Q: How can a small helical binder cover a site where greasy valine, methionine and isoleucine side chains lie among histidines and charged residues? The target is a chemotaxis phosphatase CheX-like domain-containing protein from Pseudomonadota, possibly just one domain of it.

Target sequence: MIISPNARDSLERMAVQGLRDAFARPDGGLPDVARVDDPGQGAGSHMVVLMIVSNHLRLVMALHVPDTAASRAYFVPQGLPAGTAAERDRVFRDALSERGNMCCGMVNRALGRFFRHTGMSTPHTIDSRSGPHLRALPHQHLAHFELAAGDAVIVRASLCVDAHEPLDFDWHDEAPAETAGELELF

Starting 65-residue minibinder: MSEKEEIEKYHLIFNVNFVDIILILNILIENIKLSEESRKELKNMKEDIEKGRKKLKKIVKKLLE

Predicted structure:
Amino acid sequence: MIISPNARDSLERMAVQGLRDAFARPDGGLPDVARVDDPGQGAGSHMVVLMIVSNHLRLVMALHVPDTAASRAYFVPQGLPAGTAAERDRVFRDALSERGNMCCGMVNRALGRFFRHTGMSTPHTIDSRSGPHLRALPHQHLAHFELAAGDAVIVRASLCVDAHEPLDFDWHDEAPAETAGELELF
Amino acid sequence: MSEKEEIEKYHLIFNVNFVDIILILNILIENIKLSEESRKELKNMKEDIEKGRKKLKKIVKKLLE
Repeated sequence: MIISPNARDSLERMAVQGLRDAFARPDGGLPDVARVDDPGQGAGSHMVVLMIVSNHLRLVMALHVPDTAASRAYFVPQGLPAGTAAERDRVFRDALSERGNMCCGMVNRALGRFFRHTGMSTPHTIDSRSGPHLRALPHQHLAHFELAAGDAVIVRASLCVDAHEPLDFDWHDEAPAETAGELELF
Repeated sequence: MSEKEEIEKYHLIFNVNFVDIILILNILIENIKLSEESRKELKNMKEDIEKGRKKLKKIVKKLLE
């Protein structure tokens, strides 16, 4: 087994924590994140792809966002001026990409504890109908997650990891940083 | 598998591979001591690959319409 159970669970914990951090509500509430069996290709969804690579692994995260009133209310700040449909769609996609970048940045920093050189992609969009084909990528681990606010699905995410060598590590989430005061001392 | 599904699958695979190469090039550019000529050549390769990736995305969009 090229990815140990500890590394597999650690990678999933990194992904889940990244999703929770990136999609936290403004009031500090955290979304419910659950593992699911199917990536989903919802009609009217947007798919944002983020990647992290090193000489040890390739990690792909795909974020599927249903284009629903619930999703838009979650991502788009209230009080923005009404625009054309195209402008509203751009604001929504930019917000999703920003949240995806935050998630991937957290995962990249967590991986940095174990791997010296990693590269993280900027967010990029691919046709959401490509989601079911994630399993065709080389991988030793593929997992899917669902973020919900109450009964409404906000995001589905996929984690696809291809290991270039045996991976064995143990990562646990850390409390949000309290070092902001220490940074002010510099 | 339908022709459209094959196109969706190949686009995903190619996109992931192109981005993989771009990221590896970034790691080299940022972390390895290179001559100025080699650094410029790697940056040019990265730009060319990104252009190819974006062009493929446009072609696929038309094919799936």

A: It has to bury nonpolar surface while leaving polar groups a partner or access to water. All the structures and binding effects here come from computation rather than measurement. Each trial is compared with the parent sequence, the best design so far.

Q: What does E5H+L64D do to the binder's affinity?

A: It lowers predicted affinity. On the binder's first helix, His5 loses the backbone hydrogen bond that Glu5 makes with target His133. On its second, Asp64 trades packing against target Arg129 for a salt bridge, but sits near the like charge of target Asp127. Either change could be responsible.

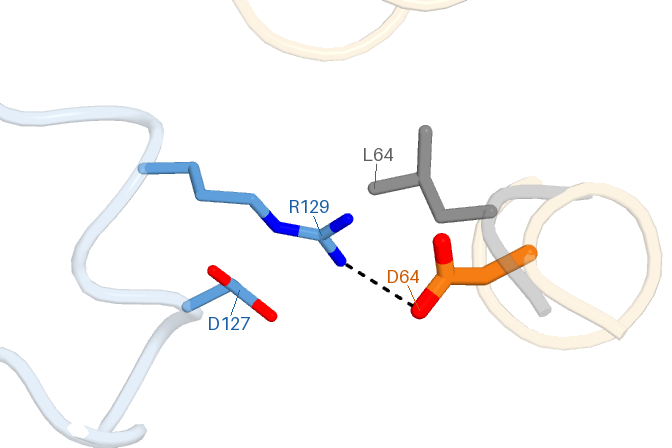
L64D beside target Asp127 and Arg129, with the old side chain gray, the new one orange and target residues blue. Here and below, any dashes link polar atoms that lie close in one sampled model; the text goes by what most predictions agree on, which may be fewer bonds.

Q: Is binding increased, decreased or unchanged with L12I?

A: Decreased, in the prediction. Binder Leu12 rests against target Ile126, His133 and Leu134, whereas Ile12 meets target Val53, Gly119 and Ser121 in a different pose. Branching nearer the backbone may fit the original patch poorly.

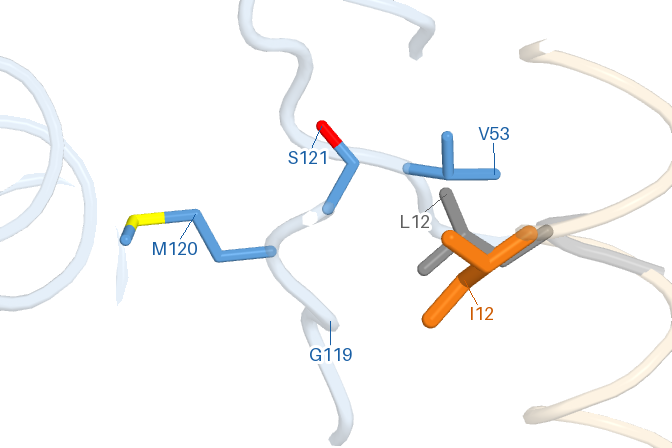
L12I, with the old binder laid onto the new pose, near target Val53, Gly119 and Ser121.

Q: What's the verdict on K9L?

A: Very unfavorable, with much weaker binding predicted. Binder Lys9 lies against target His133 and Ala136. The leucine variant cannot be placed reliably, so contacts do not explain the loss.

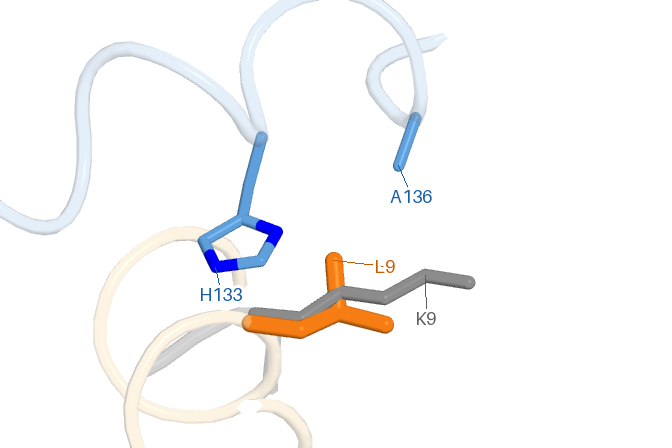
K9L with target His133 and Ala136.

Q: Is N15F+I32F a gain or a loss?

A: A predicted gain, and both changes enter the parent sequence. Binder Phe15 gives up asparagine's hydrogen bond to target His124 and packs against target Val49, His124 and Ile126. In the binder's loop, Phe32 reaches target His117, where Ile32 has no lasting contact. Added burial may outweigh the lost hydrogen bonds, including those from binder Glu8 and Asn31, but neither change earns the credit alone.

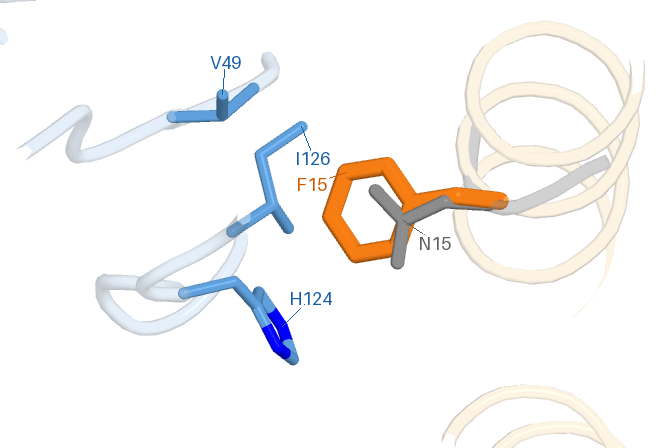
N15F with target Val49, His124 and Ile126.

Q: What does F15R+F32Y do to affinity?

A: It lowers computed affinity. Binder Arg15 keeps target His124 and Ile126 but loses Val49, while binder Tyr32 still meets target His117. The lost nonpolar contact is a plausible cause, though it is not isolated.

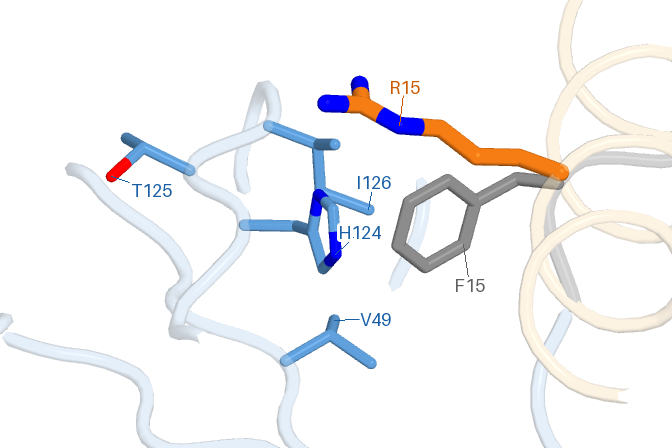
F15R with target Val49, His124, Thr125 and Ile126.

Q: How would you classify E8D+L23Y?

A: Predicted binding is greatly decreased. Binder Leu23 nestles among target Met51, Val53, Gly119, Met120 and Ser121. Tyrosine instead touches target Val53 and Ser54 and hydrogen-bonds to the His117 backbone, suggesting that it does not fit leucine's place. Binder Asp8 keeps the salt bridge to target Arg129 but lies near negatively charged Asp127, which may add a penalty.

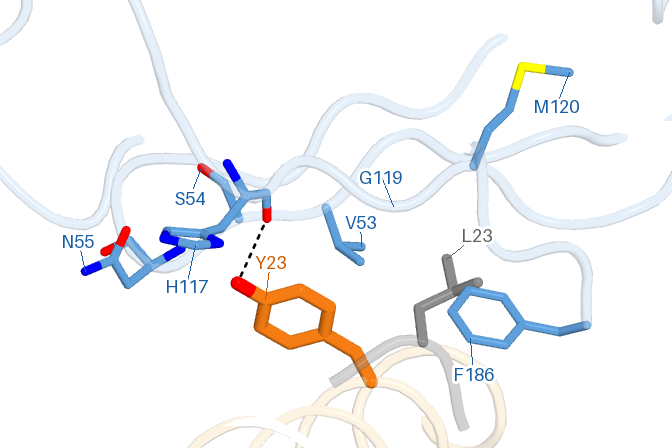
L23Y with target Val53, Ser54, His117, Gly119 and Met120.

Q: What's the verdict on F15Y+I27Q?

A: Very unfavorable: modelled binding is far weaker. Binder Tyr15 keeps the ring's contacts and adds a hydrogen bond to target His124. Binder Gln27 replaces isoleucine's packing against target Val53, His117, Thr118 and Gly119 with hydrogen bonds to the Val53 and His117 backbone. The new bonds may not repay the cost of stripping water from polar groups.

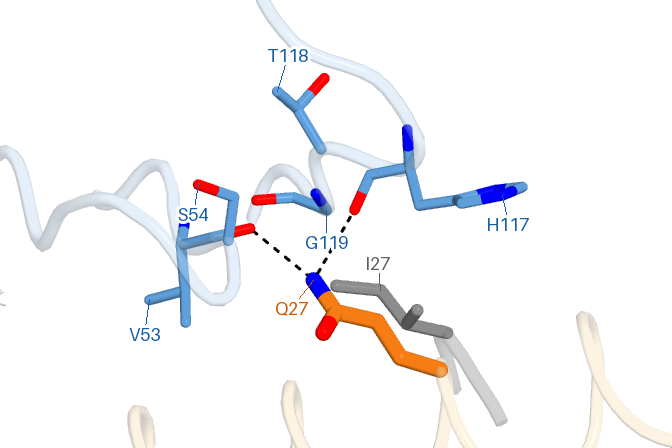
I27Q with target Val53, His117, Thr118 and Gly119.

Q: Is D20I+R53K a gain or a loss?

A: A loss, as computed. Binder Ile20 touches target Val53 and Arg58 but cannot form aspartate's salt bridge to that arginine, which also loses contact with binder Val16 and Asn17. Lys53, on the binder's second helix, gains a hydrogen bond to target His124, apparently without compensating.

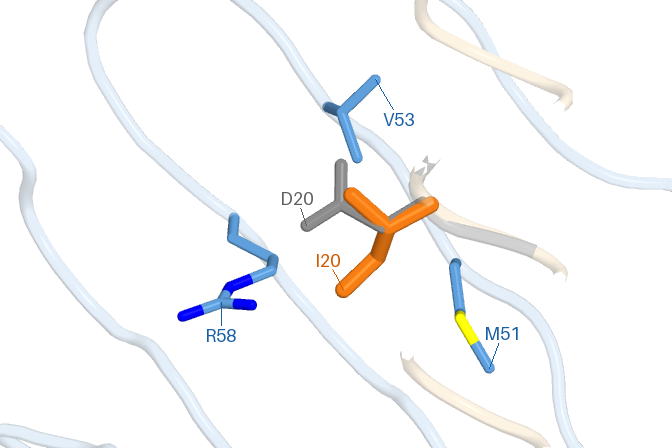
D20I with target Met51, Val53 and Arg58.

Q: What does I24K do to affinity?

A: It raises predicted affinity and joins the parent sequence. Lys24, on the binder's first helix, preserves isoleucine's contact with target Val53 and adds a hydrogen bond to target His164. Lysine probably suits this spot because its carbon chain packs while its amine reaches a polar partner.

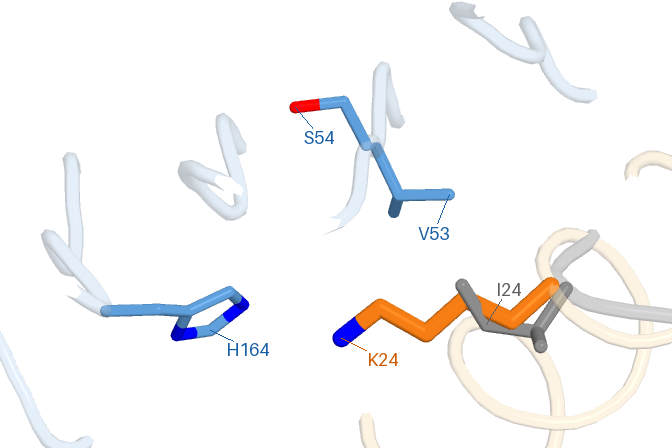
I24K with target Val53, Ser54 and His164.

Q: Is binding increased, decreased or unchanged with L64Y?

A: Essentially unchanged in the prediction, so binder Leu64 stays. It has no steady target contact in this parent sequence, and although tyrosine reaches target Arg129, that seems to add little.

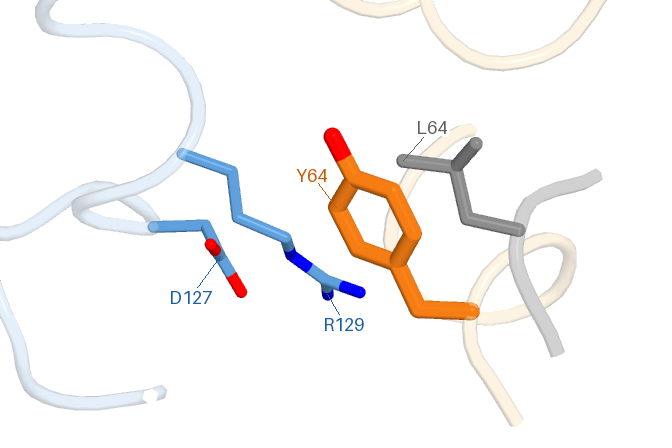
L64Y with target Asp127 and Arg129.

Q: What's the verdict on L12P+V19Y?

A: Very unfavorable, with far weaker binding expected. Binder Leu12 normally meets target His133 and Leu134, and binder Val19 meets target Met51 and His124. No reliable pose emerges for the variant. Proline may disrupt the helix and tyrosine may crowd the interface, but there are no contacts to confirm either idea.

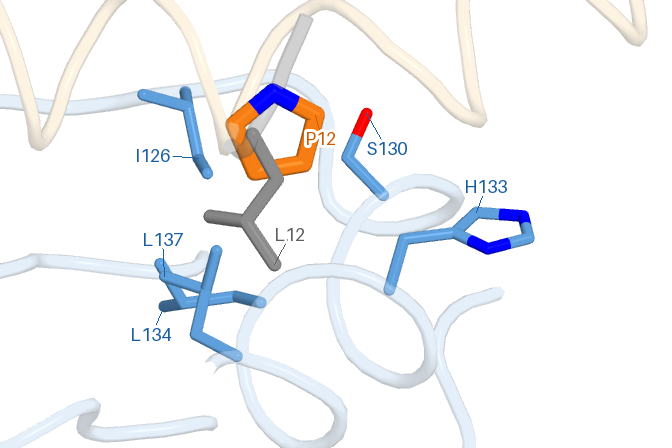
L12P with target Ile126, Ser130, His133, Leu134 and Leu137.

Q: Is F15D+K24G a gain or a loss?

A: A large predicted loss. Binder Asp15 hydrogen-bonds to target His124 and keeps Ile126 but loses Val49. Binder Gly24 hardly reaches target Val53 and loses the bond to His164. Both changes remove packing, and glycine may also loosen the helix.

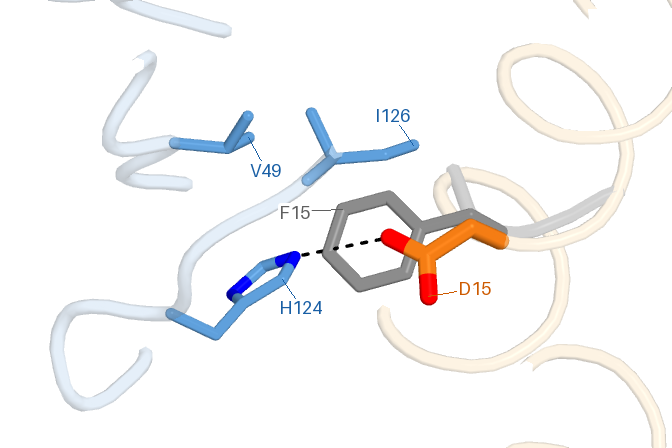
F15D with target Val49, His124 and Ile126.

Q: What does E5D do to affinity?

A: Nothing meaningful; computed affinity holds steady. Either acid makes the backbone hydrogen bond with target His133, and the binder keeps Glu5.

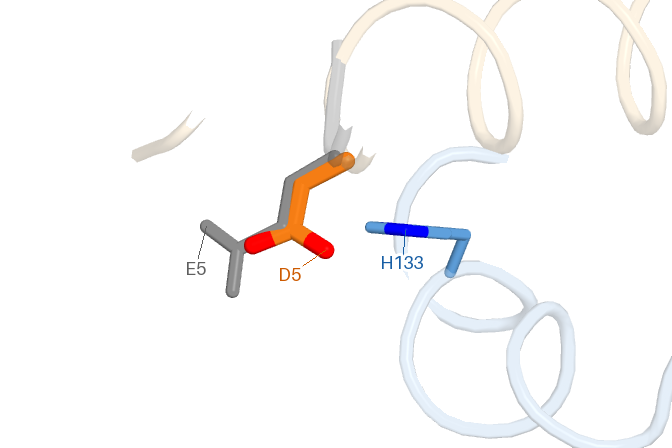
E5D with target His133.

Q: How would you classify N17E+D20W?

A: Modelled binding is greatly decreased. Target Arg58 loses both its hydrogen bond from binder Asn17 and its salt bridge from binder Asp20. Glu17 finds no steady partner, while Trp20 spreads over target Met51, Val53, Arg58 and His164. Binder Lys24 also loses its contacts, perhaps displaced by the large ring.

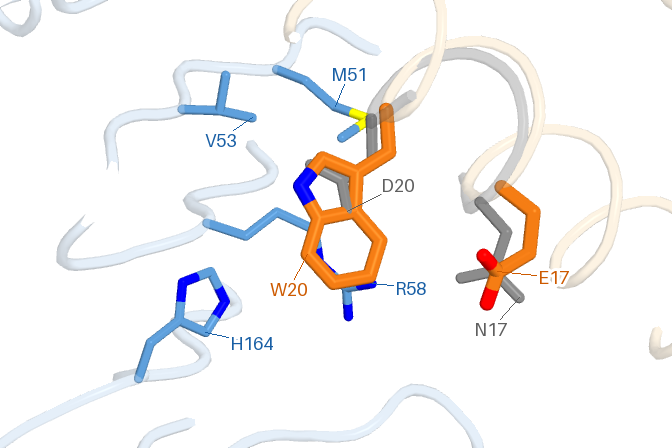
N17E+D20W with target Met51, Val53, Arg58 and His164.

Q: What's the verdict on E8I+K9R?

A: Favorable: predicted binding improves, and both changes enter the parent sequence. Binder Ile8 gives up the salt bridge to target Arg129 but packs against it and Ser130. Binder Arg9 keeps lysine's contacts with target His133 and Ala136 and adds a hydrogen bond to His133, while binder Glu5 loses its own. This trial alone cannot divide the credit.

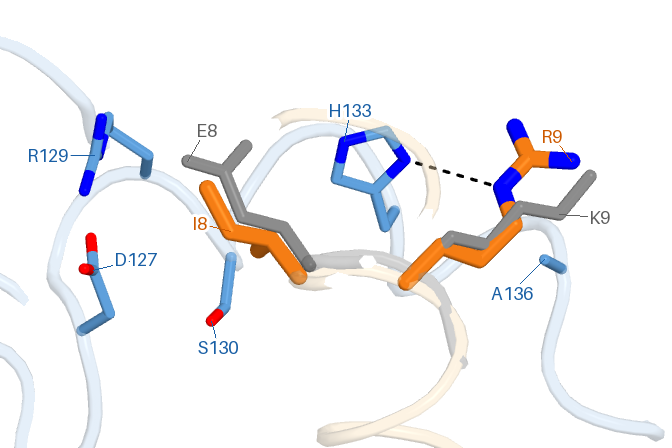
E8I+K9R with target Asp127, Arg129, Ser130, His133 and Ala136.

Q: Is R9K+E36D a gain or a loss?

A: Seemingly neither; the prediction is a wash, and neither change is kept. Binder Lys9 loses the hydrogen bond but still lies against target His133 and Ala136. Position 36, on the binder's second helix, has no steady target contact either way. This suggests that Ile8 supplies most of the preceding gain, perhaps through packing and the removal of an acid near target Asp127.

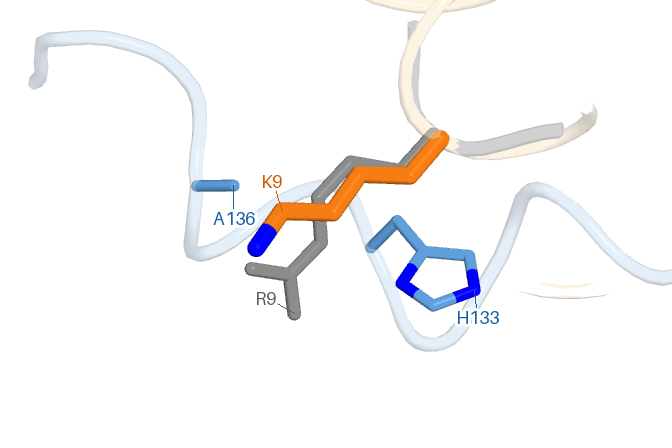
R9K with target His133 and Ala136.

Q: What does F15L do to affinity?

A: Predicted affinity holds about steady, and binder Phe15 stays. Leucine covers the same target residues, Val49, His124 and Ile126, so nonpolar coverage appears to matter more than aromaticity.

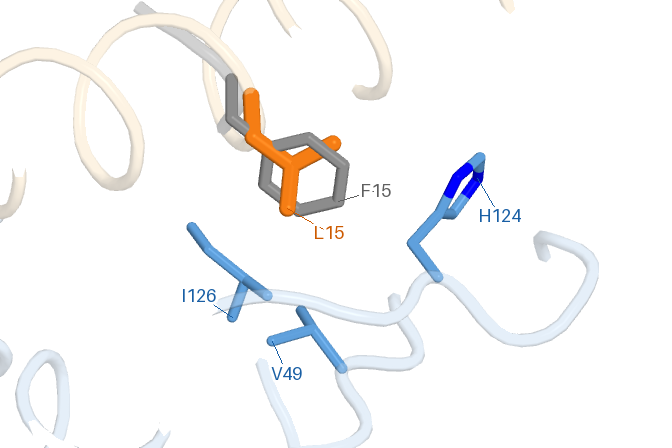
F15L with target Val49, His124 and Ile126.

Q: Which design ranks best overall?

A: The one carrying E8I+K9R+N15F+I24K+I32F. It is predicted to bind far better than the start, with a confidently modelled interface.

Its sequence: MSEKEEIIRYHLIFFVNFVDIILKLNILIENFKLSEESRKELKNMKEDIEKGRKKLKKIVKKLLE

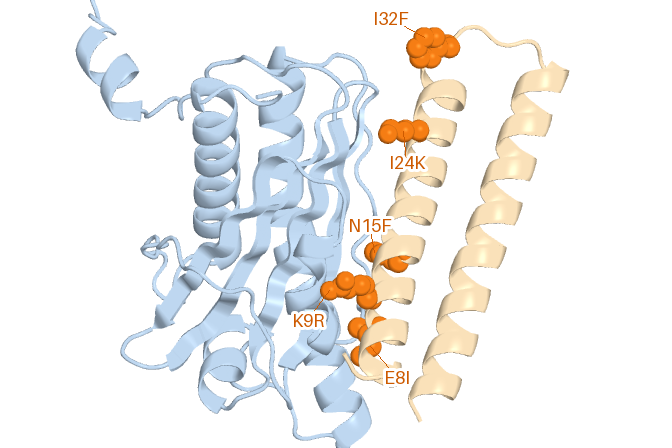
The whole final complex, with the target pale blue, the binder pale orange and side chains that differ from the start as orange spheres.

Q: What does this target want from a binder?

A: The predictions favor a helix with a closely fitting nonpolar face: binder Leu12, Val16, Val19, Leu23 and Ile27, with phenylalanine or leucine at 15 to reach target Val49. Binder Ile8 and Phe32 extend that face toward target Arg129 and His117, though the separate value of Phe32 is unknown.

Alongside it, they favor polar side chains with specific partners: binder Asn17 and Asp20 at target Arg58, binder Lys24 at target His164, and lysine or arginine at binder position 9 beside target His133.

They disfavor isoleucine at binder position 12 and leucine at 9. Judging from paired changes, they also argue against proline at 12, tyrosine at 19 or 23, polar groups at 15 or 27, nonpolar replacements at 20 and glycine at 24. An added hydrogen bond looks most useful when the existing packing survives, and even then it does not guarantee a predicted gain.